The surface we are looking at belongs to a DUF6883 domain-containing protein from Methylobacterium. It has an exposed strand with a helix lying alongside, and charged residues in the loops around them. A minibinder of 78 residues covers this patch with its sheet. Every structure here, and every change in binding, is computed rather than measured.

Here is the target: MRPGFDGRPDLVIPFPKLTHYLLHDQGAAPSKAKFFIGHGFDRRVPIVLAQALWRQASPENYQSVRIVPFGRNLVFEGPILTPHGTAPIILSVWHAPHDDPRHVARFVTAYPS

And here is the starting binder: QELLFMFPGGSGRSLVAVYRDDDGYYLNIAHLEPDNTLHLSRRPLDSIARFEEMARRYRSMSDEEKEAALNEIVREYA

Predicted structure:
Amino acid sequence: MRPGFDGRPDLVIPFPKLTHYLLHDQGAAPSKAKFFIGHGFDRRVPIVLAQALWRQASPENYQSVRIVPFGRNLVFEGPILTPHGTAPIILSVWHAPHDDPRHVARFVTAYPS
Amino acid sequence: QELLFMFPGGSGRSLVAVYRDDDGYYLNIAHLEPDNTLHLSRRPLDSIARFEEMARRYRSMSDEEKEAALNEIVREYA
């Protein structure tokens, strides 16, 4: 196991990060949204993207950890399995606060790499 | 890791998947919490018999029955 990745924390994704960011092609990051929609993820069923991101954020894809104010960012690089049956390489970032009693990491971003 | 079963909830607020890898069986749970945040958890699973039985009936269940079944799993495992 690489340094800074200590087991598998639970993950959390604010629901609007799916519906109004990653799957919203007229939102804050339209190129990211077009990527995920173009591979078959659907804004009306955002939990499917959540499950795919969860599966991608696994030990075999763990790339690095960055120490940041109030916690650490866990970085995963590897294939995401899509509804179209493709497996494009993405990078995903999850923030784990130092003082979180739940020991969870919160979704920050994801994009093709 | 091998996907054995996938159970999407009746309202899109939860999803339960059963996996197998070299270390055994696992339950992956995604559920929407009251604060509008999806919680994603992975729990070891001793036996898949309950989920094999559920898989045989799941397609015939109503959305309401699916929601109730997944809420029970979330309460028990997540």
């Amino acid at each position: 196991m690489r340094p800074g990745f200590d087991g598998r924390p639970d993950l959390v994704i604010p629901f609007p990060k799916l519906t109004h960011y990653l799957l919203h092609d007229q939102g804050a990051a339209p190129s990211k949204a077009k990527f995920f929609i173009g591979h078959g993820f659907d804004r009306r069923v955002p939990i499917v993207l959540a499950q795919a991101l969860w599966r991608q954020a696994s030990p075999e894809n763990y790339q690095s950890v960055r120490i940041v104010p109030f916690g650490r960012n866990l970085v995963f690089e590897g294939p995401i399995l899509t509804p179209h049956g493709t497996a494009p390489i993405i990078l995903s970032v999850w923030h784990a606060p130092h003082d979180d009693p739940r020991h969870v990491a919160r979704f920050v971003t994801a994009y093709p790499s | 890791q091998e996907l054995l079963f996938m159970f999407p909830g009746g309202s899109g607020r939860s999803l339960v998947a059963v996996y197998r890898d070299d270390d055994g069986y696992y339950l992956n749970i995604a559920h929407l919490e009251p604060d509008n945040t999806l919680h994603l958890s992975r729990r070891p699973l001793d036996s898949i018999a309950r989920f094999e039985e559920m898989a045989r009936r799941y397609r015939s269940m109503s959305d309401e029955e699916k929601e109730a079944a997944l809420n029970e799993i979330v309460r028990e495992y997540a």

The binder's fourth strand pairs with the target's strand, through backbone hydrogen bonds from binder N36, L38 and L40 to target F15, I13 and L11. Its second and third strands lie against the target's helix, at I47, Q51, W54 and R55. All mutations are in the binder, and each mutant is built on, and compared with, the running best. For now, that is the starting design.

## Mutant 1

If the binder undergoes Y19->Q, L38->R, L40->W and S41->K, its complex with the target is predicted to form far less readily. Originally, L38 rests against target F15 and I47, and L40 against target L11, I13 and W54. A charge in one greasy spot and a bulky ring in the other could both be disruptive, but the mutant cannot be placed reliably, and we cannot blame any one change.

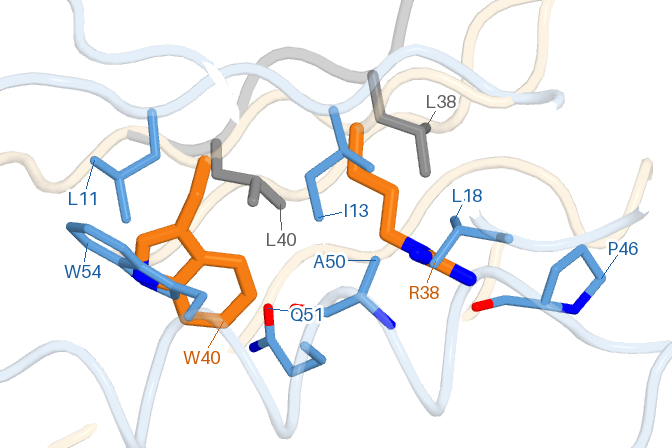
L38->R and L40->W are laid onto the earlier pose, with old side chains in gray, new ones in orange, and target residues including L11, I13 and W54 in blue. These views use one predicted model apiece and draw its polar contacts as dashes; the text goes by what most predictions agree on, which may be fewer bonds.

## Mutant 2

Next is Y26->W, and its predicted classification is affinity-neutral. Neither ring, on the third strand, keeps in steady touch with the target. Binder Q1 gains a backbone hydrogen bond to target R55, with no evident benefit, and we keep the starting design.

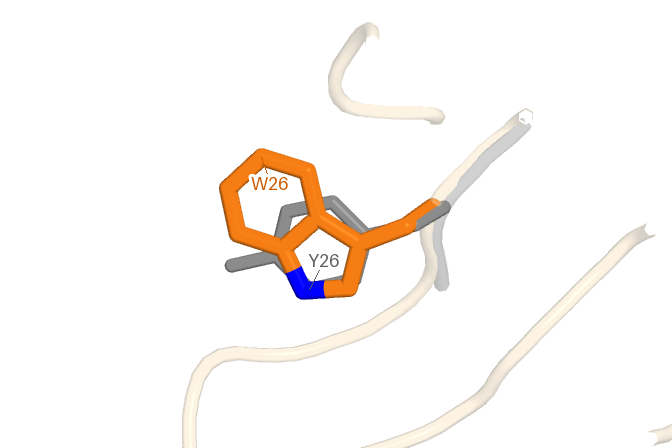
Y26->W is shown with no target residue near enough to draw.

## Mutant 3

After Q1->Y, N36->I, L38->F and R43->Y, the binder is expected to bind more loosely. Yet Y1 reaches target S58 and E60, I36 leans on target F15, and F38 adds target L18, P46 and A50 to the leucine's partners. The visible loss is the salt bridge from R43 to target D10, though that need not be the cause. Notice that more contact does not guarantee a better design.

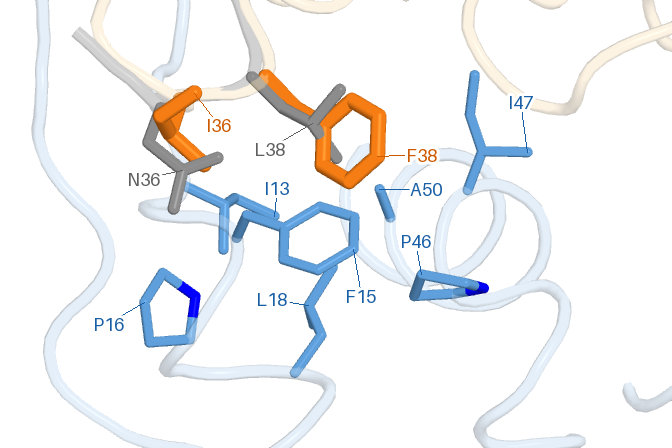
L38->F and N36->I appear among target F15, L18, P46, I47 and A50.

## Mutant 4

With Y19->E, L32->N, S41->H and R42->Y, the modelled affinity falls sharply. Beforehand, Y19 lies against target R55, L32 against target F15, and R42 beside target R8. Polar asparagine is plausibly a poor partner for a phenyl ring, but no dependable bound structure emerges to check that against.

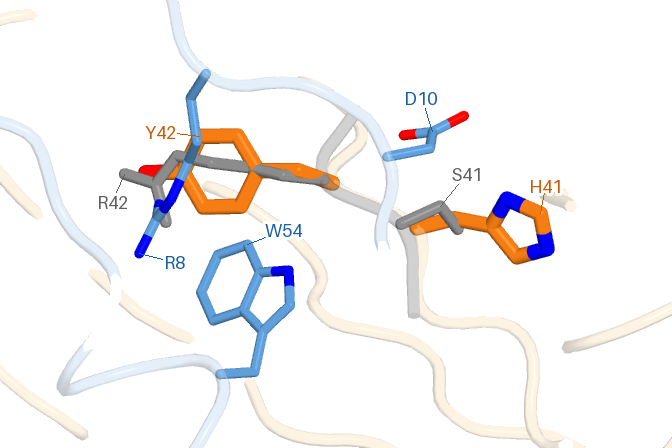
R42->Y and S41->H are shown with target R8, D10 and W54.

## Mutant 5

The computed effect of R42->E on binding is favorable. The arginine, on the fourth strand, holds a positive charge close to target R8. Glutamate instead forms salt bridges with target R8 and R55 and rests against W54, so repulsion has probably turned into attraction. Hydrogen bonds also appear from binder Q1 to target R55, and from binder N28 to target Q51 and W54. This becomes the running best.

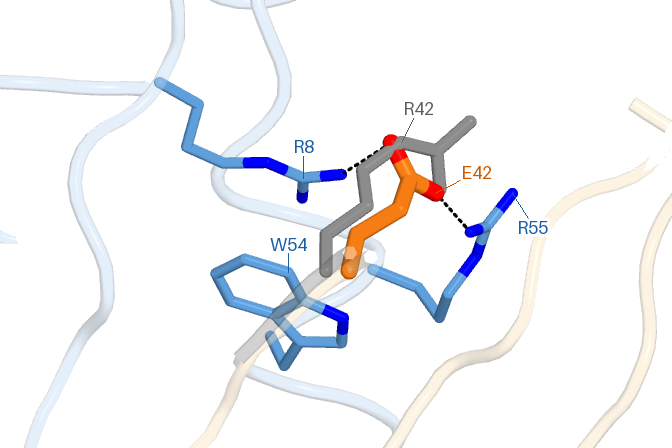
R42->E is shown with target R8, W54 and R55.

## Mutant 6

If we now make G12->F, Y19->D and R43->S, the complex is predicted to form much less readily. In the running best, the loop residue G12 grazes target I47, Y19 meets target R55, and R43 pairs with target D10. The loop may need glycine's flexibility, or the shorter side chains may lose their reach. With the mutant's placement uncertain, these remain guesses.

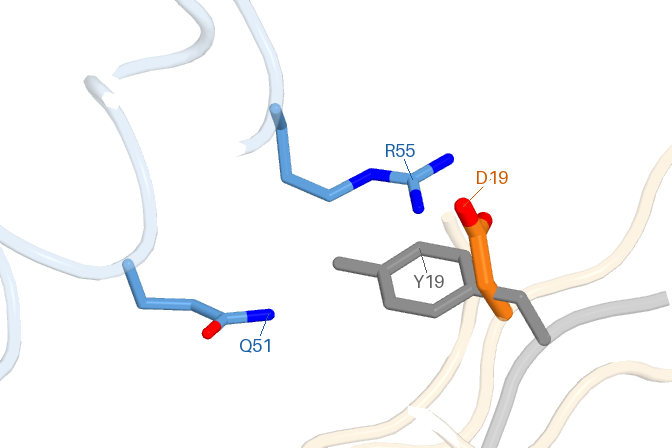
Y19->D is laid onto the earlier pose beside target Q51 and R55.

## Mutant 7

For S41->M alone, the prediction is strongly affinity-reducing. The serine only brushes target D10 and W54, and the methionine only brushes W54, so their own contacts explain little. But binder H39 loses its hold on target D10, and binder N28 its hydrogen bond to target W54. The longer side chain may unsettle its neighbours on and beside the pairing strand.

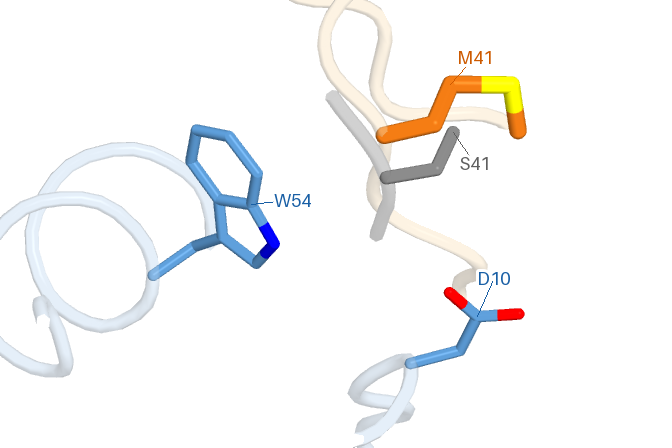
S41->M appears with target D10 and W54.

## Mutant 8

After L15->N, Y19->E and S41->V, the modelled binder holds on more loosely. Each new contact looks reasonable: N15 hydrogen-bonds to target Q51, E19 forms a salt bridge with target R55, and V41 touches target D10. However, the leucine's nonpolar contact with target I47 is gone, as are the hydrogen bonds that binder Q1 and N28 gained in mutant 5. The losses apparently outweigh the gains.

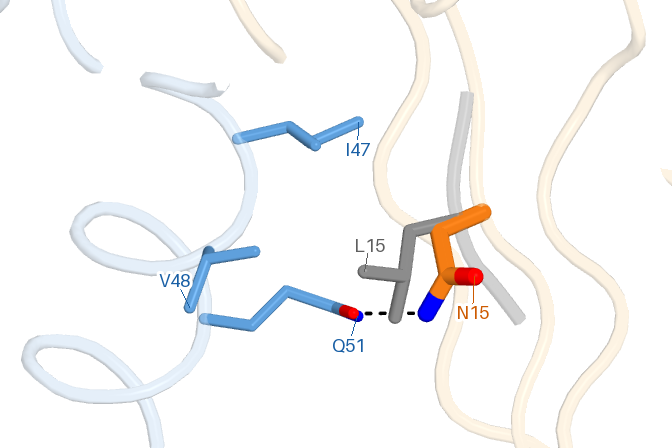
L15->N is shown with target I47, V48 and Q51.

## Mutant 9

With L40->D, the predicted affinity drops steeply. Leucine nestles among target L11, I13, A50 and W54 while its backbone bonds to L11. Aspartate keeps only W54 of these, and hydrogen-bonds to target Q51. The whole binder shifts, bringing its M6 onto target V48 and P83 and taking its A30 off target I47. The likely lesson is that this hydrophobic patch accommodates a charge poorly.

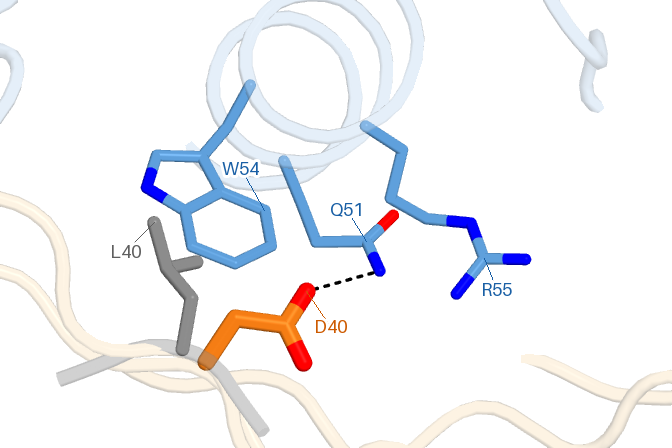
L40->D is shown near target Q51, W54 and R55, with the old binder laid onto the new pose.

## Mutant 10

The combined effect of Y19->Q, S41->M and E42->R on binding is computed to be highly detrimental. Q19 hardly reaches target R55, M41 lies on target D10, and R42 trades the glutamate's salt bridges for a like charge beside target R8. Binder Q1 and N28 lose hydrogen bonds too. Since S41->M does badly alone, it is a reasonable suspect here.

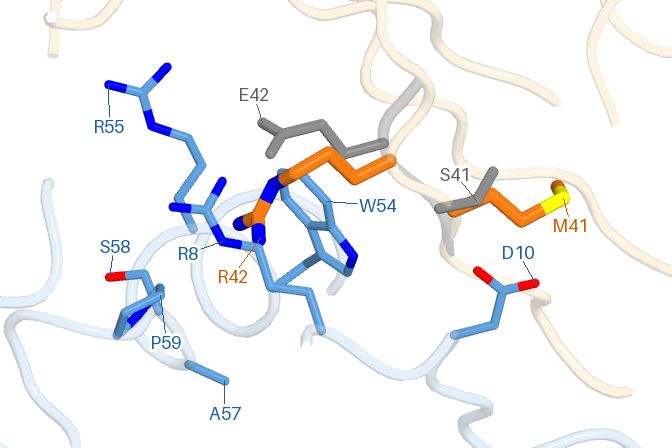
E42->R and S41->M appear with target residues including R8, D10, W54 and R55.

## Mutant 11

If the binder takes on R13->K, L32->V, N36->I and S41->G, the complex is expected to form far less readily. Before the change, binder R13 skims target I47, while L32 and the backbone of N36 engage target F15. Valine has less reach than leucine, and glycine can loosen a strand, but we have no trustworthy structure to support either explanation.

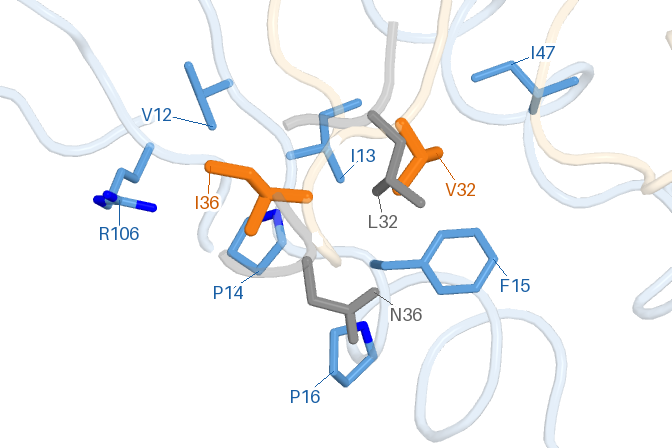
N36->I and L32->V are shown near target P14, F15, P16 and I47.

## Mutant 12

Take M6->R, N28->M and E42->R together, and the prediction is affinity-enhancing. On the first strand, where M6 has no lasting contact, R6 hydrogen-bonds to target Q51. M28 gives up asparagine's hydrogen bonds and lies across target Q51 and W54, and binder Y19 now engages both as well.

This comes despite R42 losing the glutamate's salt bridges and binder L38 slipping off target F15. Glutamate is preferred when position 42 changes alone, so the gain probably comes from position 6, position 28 or both. All three mutations pass into the running best.

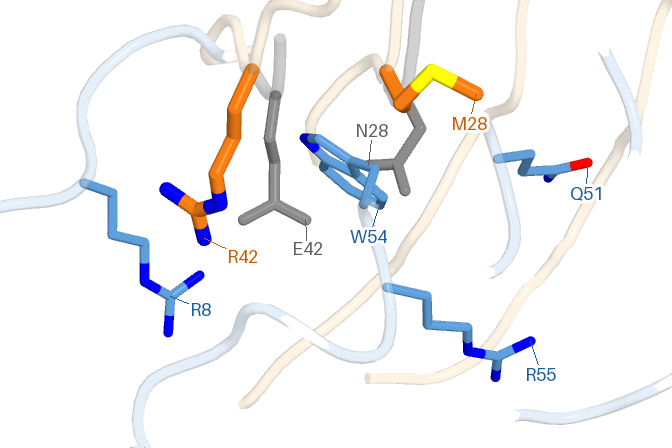
E42->R and N28->M are shown with target R8, Q51, W54 and R55.

## Mutant 13

After R6->E, M28->Y, L70->Y and E76->R, binding is predicted to be much looser. The first two replace side chains that meet target Q51, with M28 also covering target W54. The others sit in the binder's second helix, without steady target contact, and might act through its fold. The mutant's position is too uncertain to separate these possibilities.

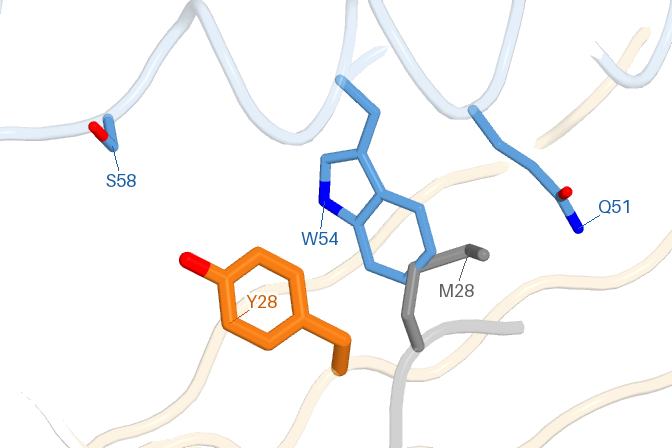
M28->Y appears with target Q51, W54 and S58.

## Mutant 14

With Q1->M, L38->I, H39->Y and S47->G, the computed affinity stays about where it is. M1 adds side-chain contact with target W54 and R55, and I38 recovers target F15. Y39 preserves histidine's hydrogen bond to target D10 and also reaches target V104, while binder position 47 stays out of the interface. The strand changes largely conserve the chemistry, which may be why they are tolerated. The running best is unchanged.

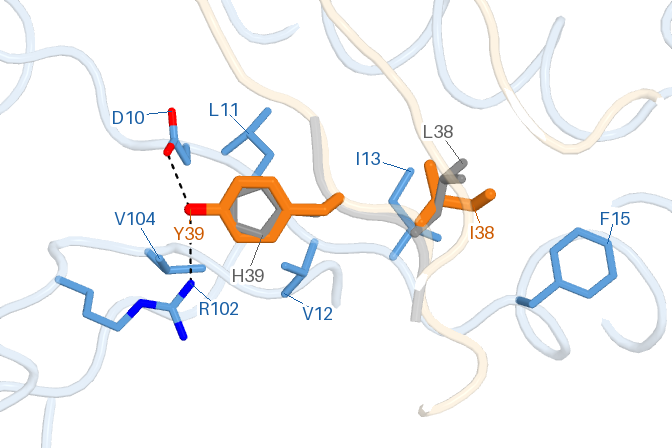
L38->I and H39->Y are shown with target D10, V12, I13, F15 and V104.

## Mutant 15

The predicted effect of Q1->M, L3->E, Y26->W and M28->F on binding is favorable. M1 keeps the backbone hydrogen bond to target R55 and settles against target W54. Where L3 only grazes target R55, E3 hydrogen-bonds to target Q51. F28 covers target Q51 and W54 as methionine does, and its flat ring may suit that amide and indole better.

Meanwhile, W26 loses the contact with target W54 that the tyrosine has by this stage, and binder L38 regains target F15. We cannot divide the credit, and all four mutations are carried forward.

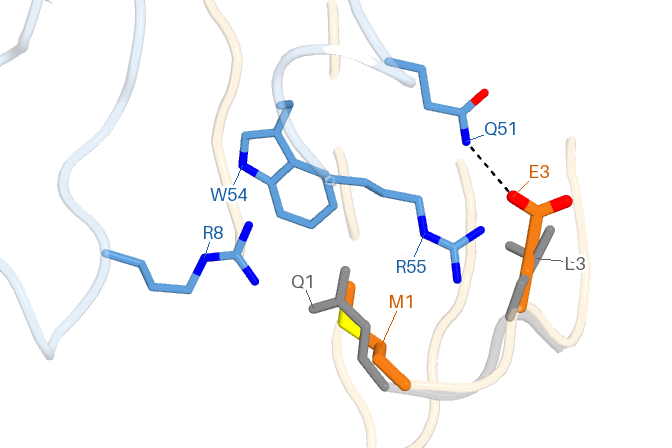
Q1->M and L3->E appear with target R8, Q51, W54 and R55.

## Mutant 16

If the binder undergoes Y19->I, E33->D and L38->F, the complex is expected to form about as readily. I19 keeps target W54 but lets go of Q51 and R55, and D33 loses a faint contact with target R102. F38 again extends to target L18, P46 and A50. Gains and losses may cancel, and the running best stands.

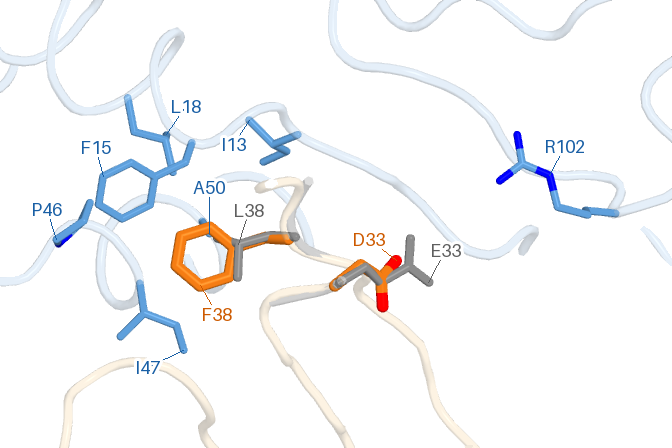
L38->F and E33->D are shown with target residues including F15, L18, I47 and R102.

## Mutant 17

For R43->K, the computed classification is affinity-neutral. Lysine keeps the positive charge but not the salt bridge to target D10, while binder M1 gains contact with target R55. That suggests the bridge contributes little in this setting. The arginine stays.

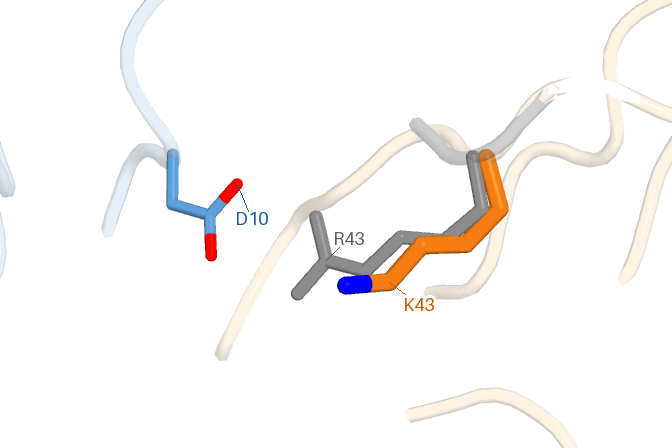
R43->K is shown with target D10.

## What the target wants

The best design overall is mutant 15, which is predicted to bind far better than the start and has a confidently modelled interface. Its net changes are Q1->M, L3->E, M6->R, Y26->W and N28->F, with position 42 back at arginine.

Here is its sequence: MEELFRFPGGSGRSLVAVYRDDDGYWLFIAHLEPDNTLHLSRRPLDSIARFEEMARRYRSMSDEEKEAALNEIVREYA

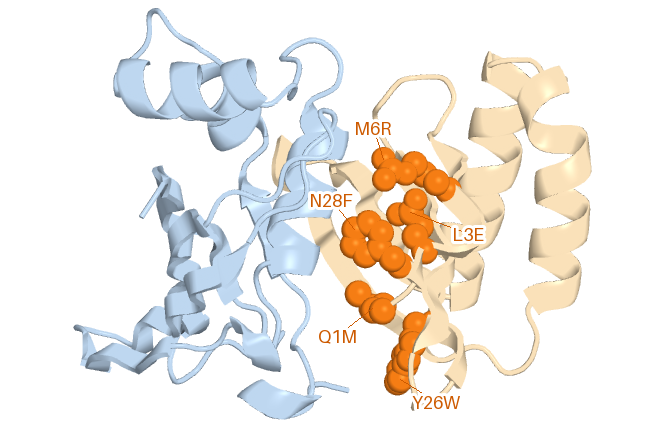
The whole final complex has the target in pale blue and the binder in pale orange, with side chains that differ from the start as orange spheres.

So what should we take away? The predictions favor a binder strand that pairs with target L11, I13 and F15 through positions 36, 38 and 40. They favor leucine at 40 and a hydrophobic residue at 38, where isoleucine and phenylalanine both appear in neutral mutants. Around these, the best design keeps nonpolar L15, A30 and L32 over target I47 and F15, and a hydrogen-bonding ring at 39 for target D10.

Along the target's helix, the predictions favor surrounding Q51 and W54. That means methionine or phenylalanine at binder position 28, supported in the best design by methionine at 1 and hydrogen-bonding side chains at 3, 6 and 19, although these gains come in groups. Glutamate at 42, facing target R8 and R55, is favored on its own but is untested in the final design. The salt bridge from position 43 looks dispensable.

The predictions go against aspartate at 40 and methionine at 41. Every mutant that replaces S41 fares worse, so serine is the cautious choice there, however little it seems to touch. A charge at 38 or an acidic residue at 19 also deserves caution, though we see those only alongside other changes.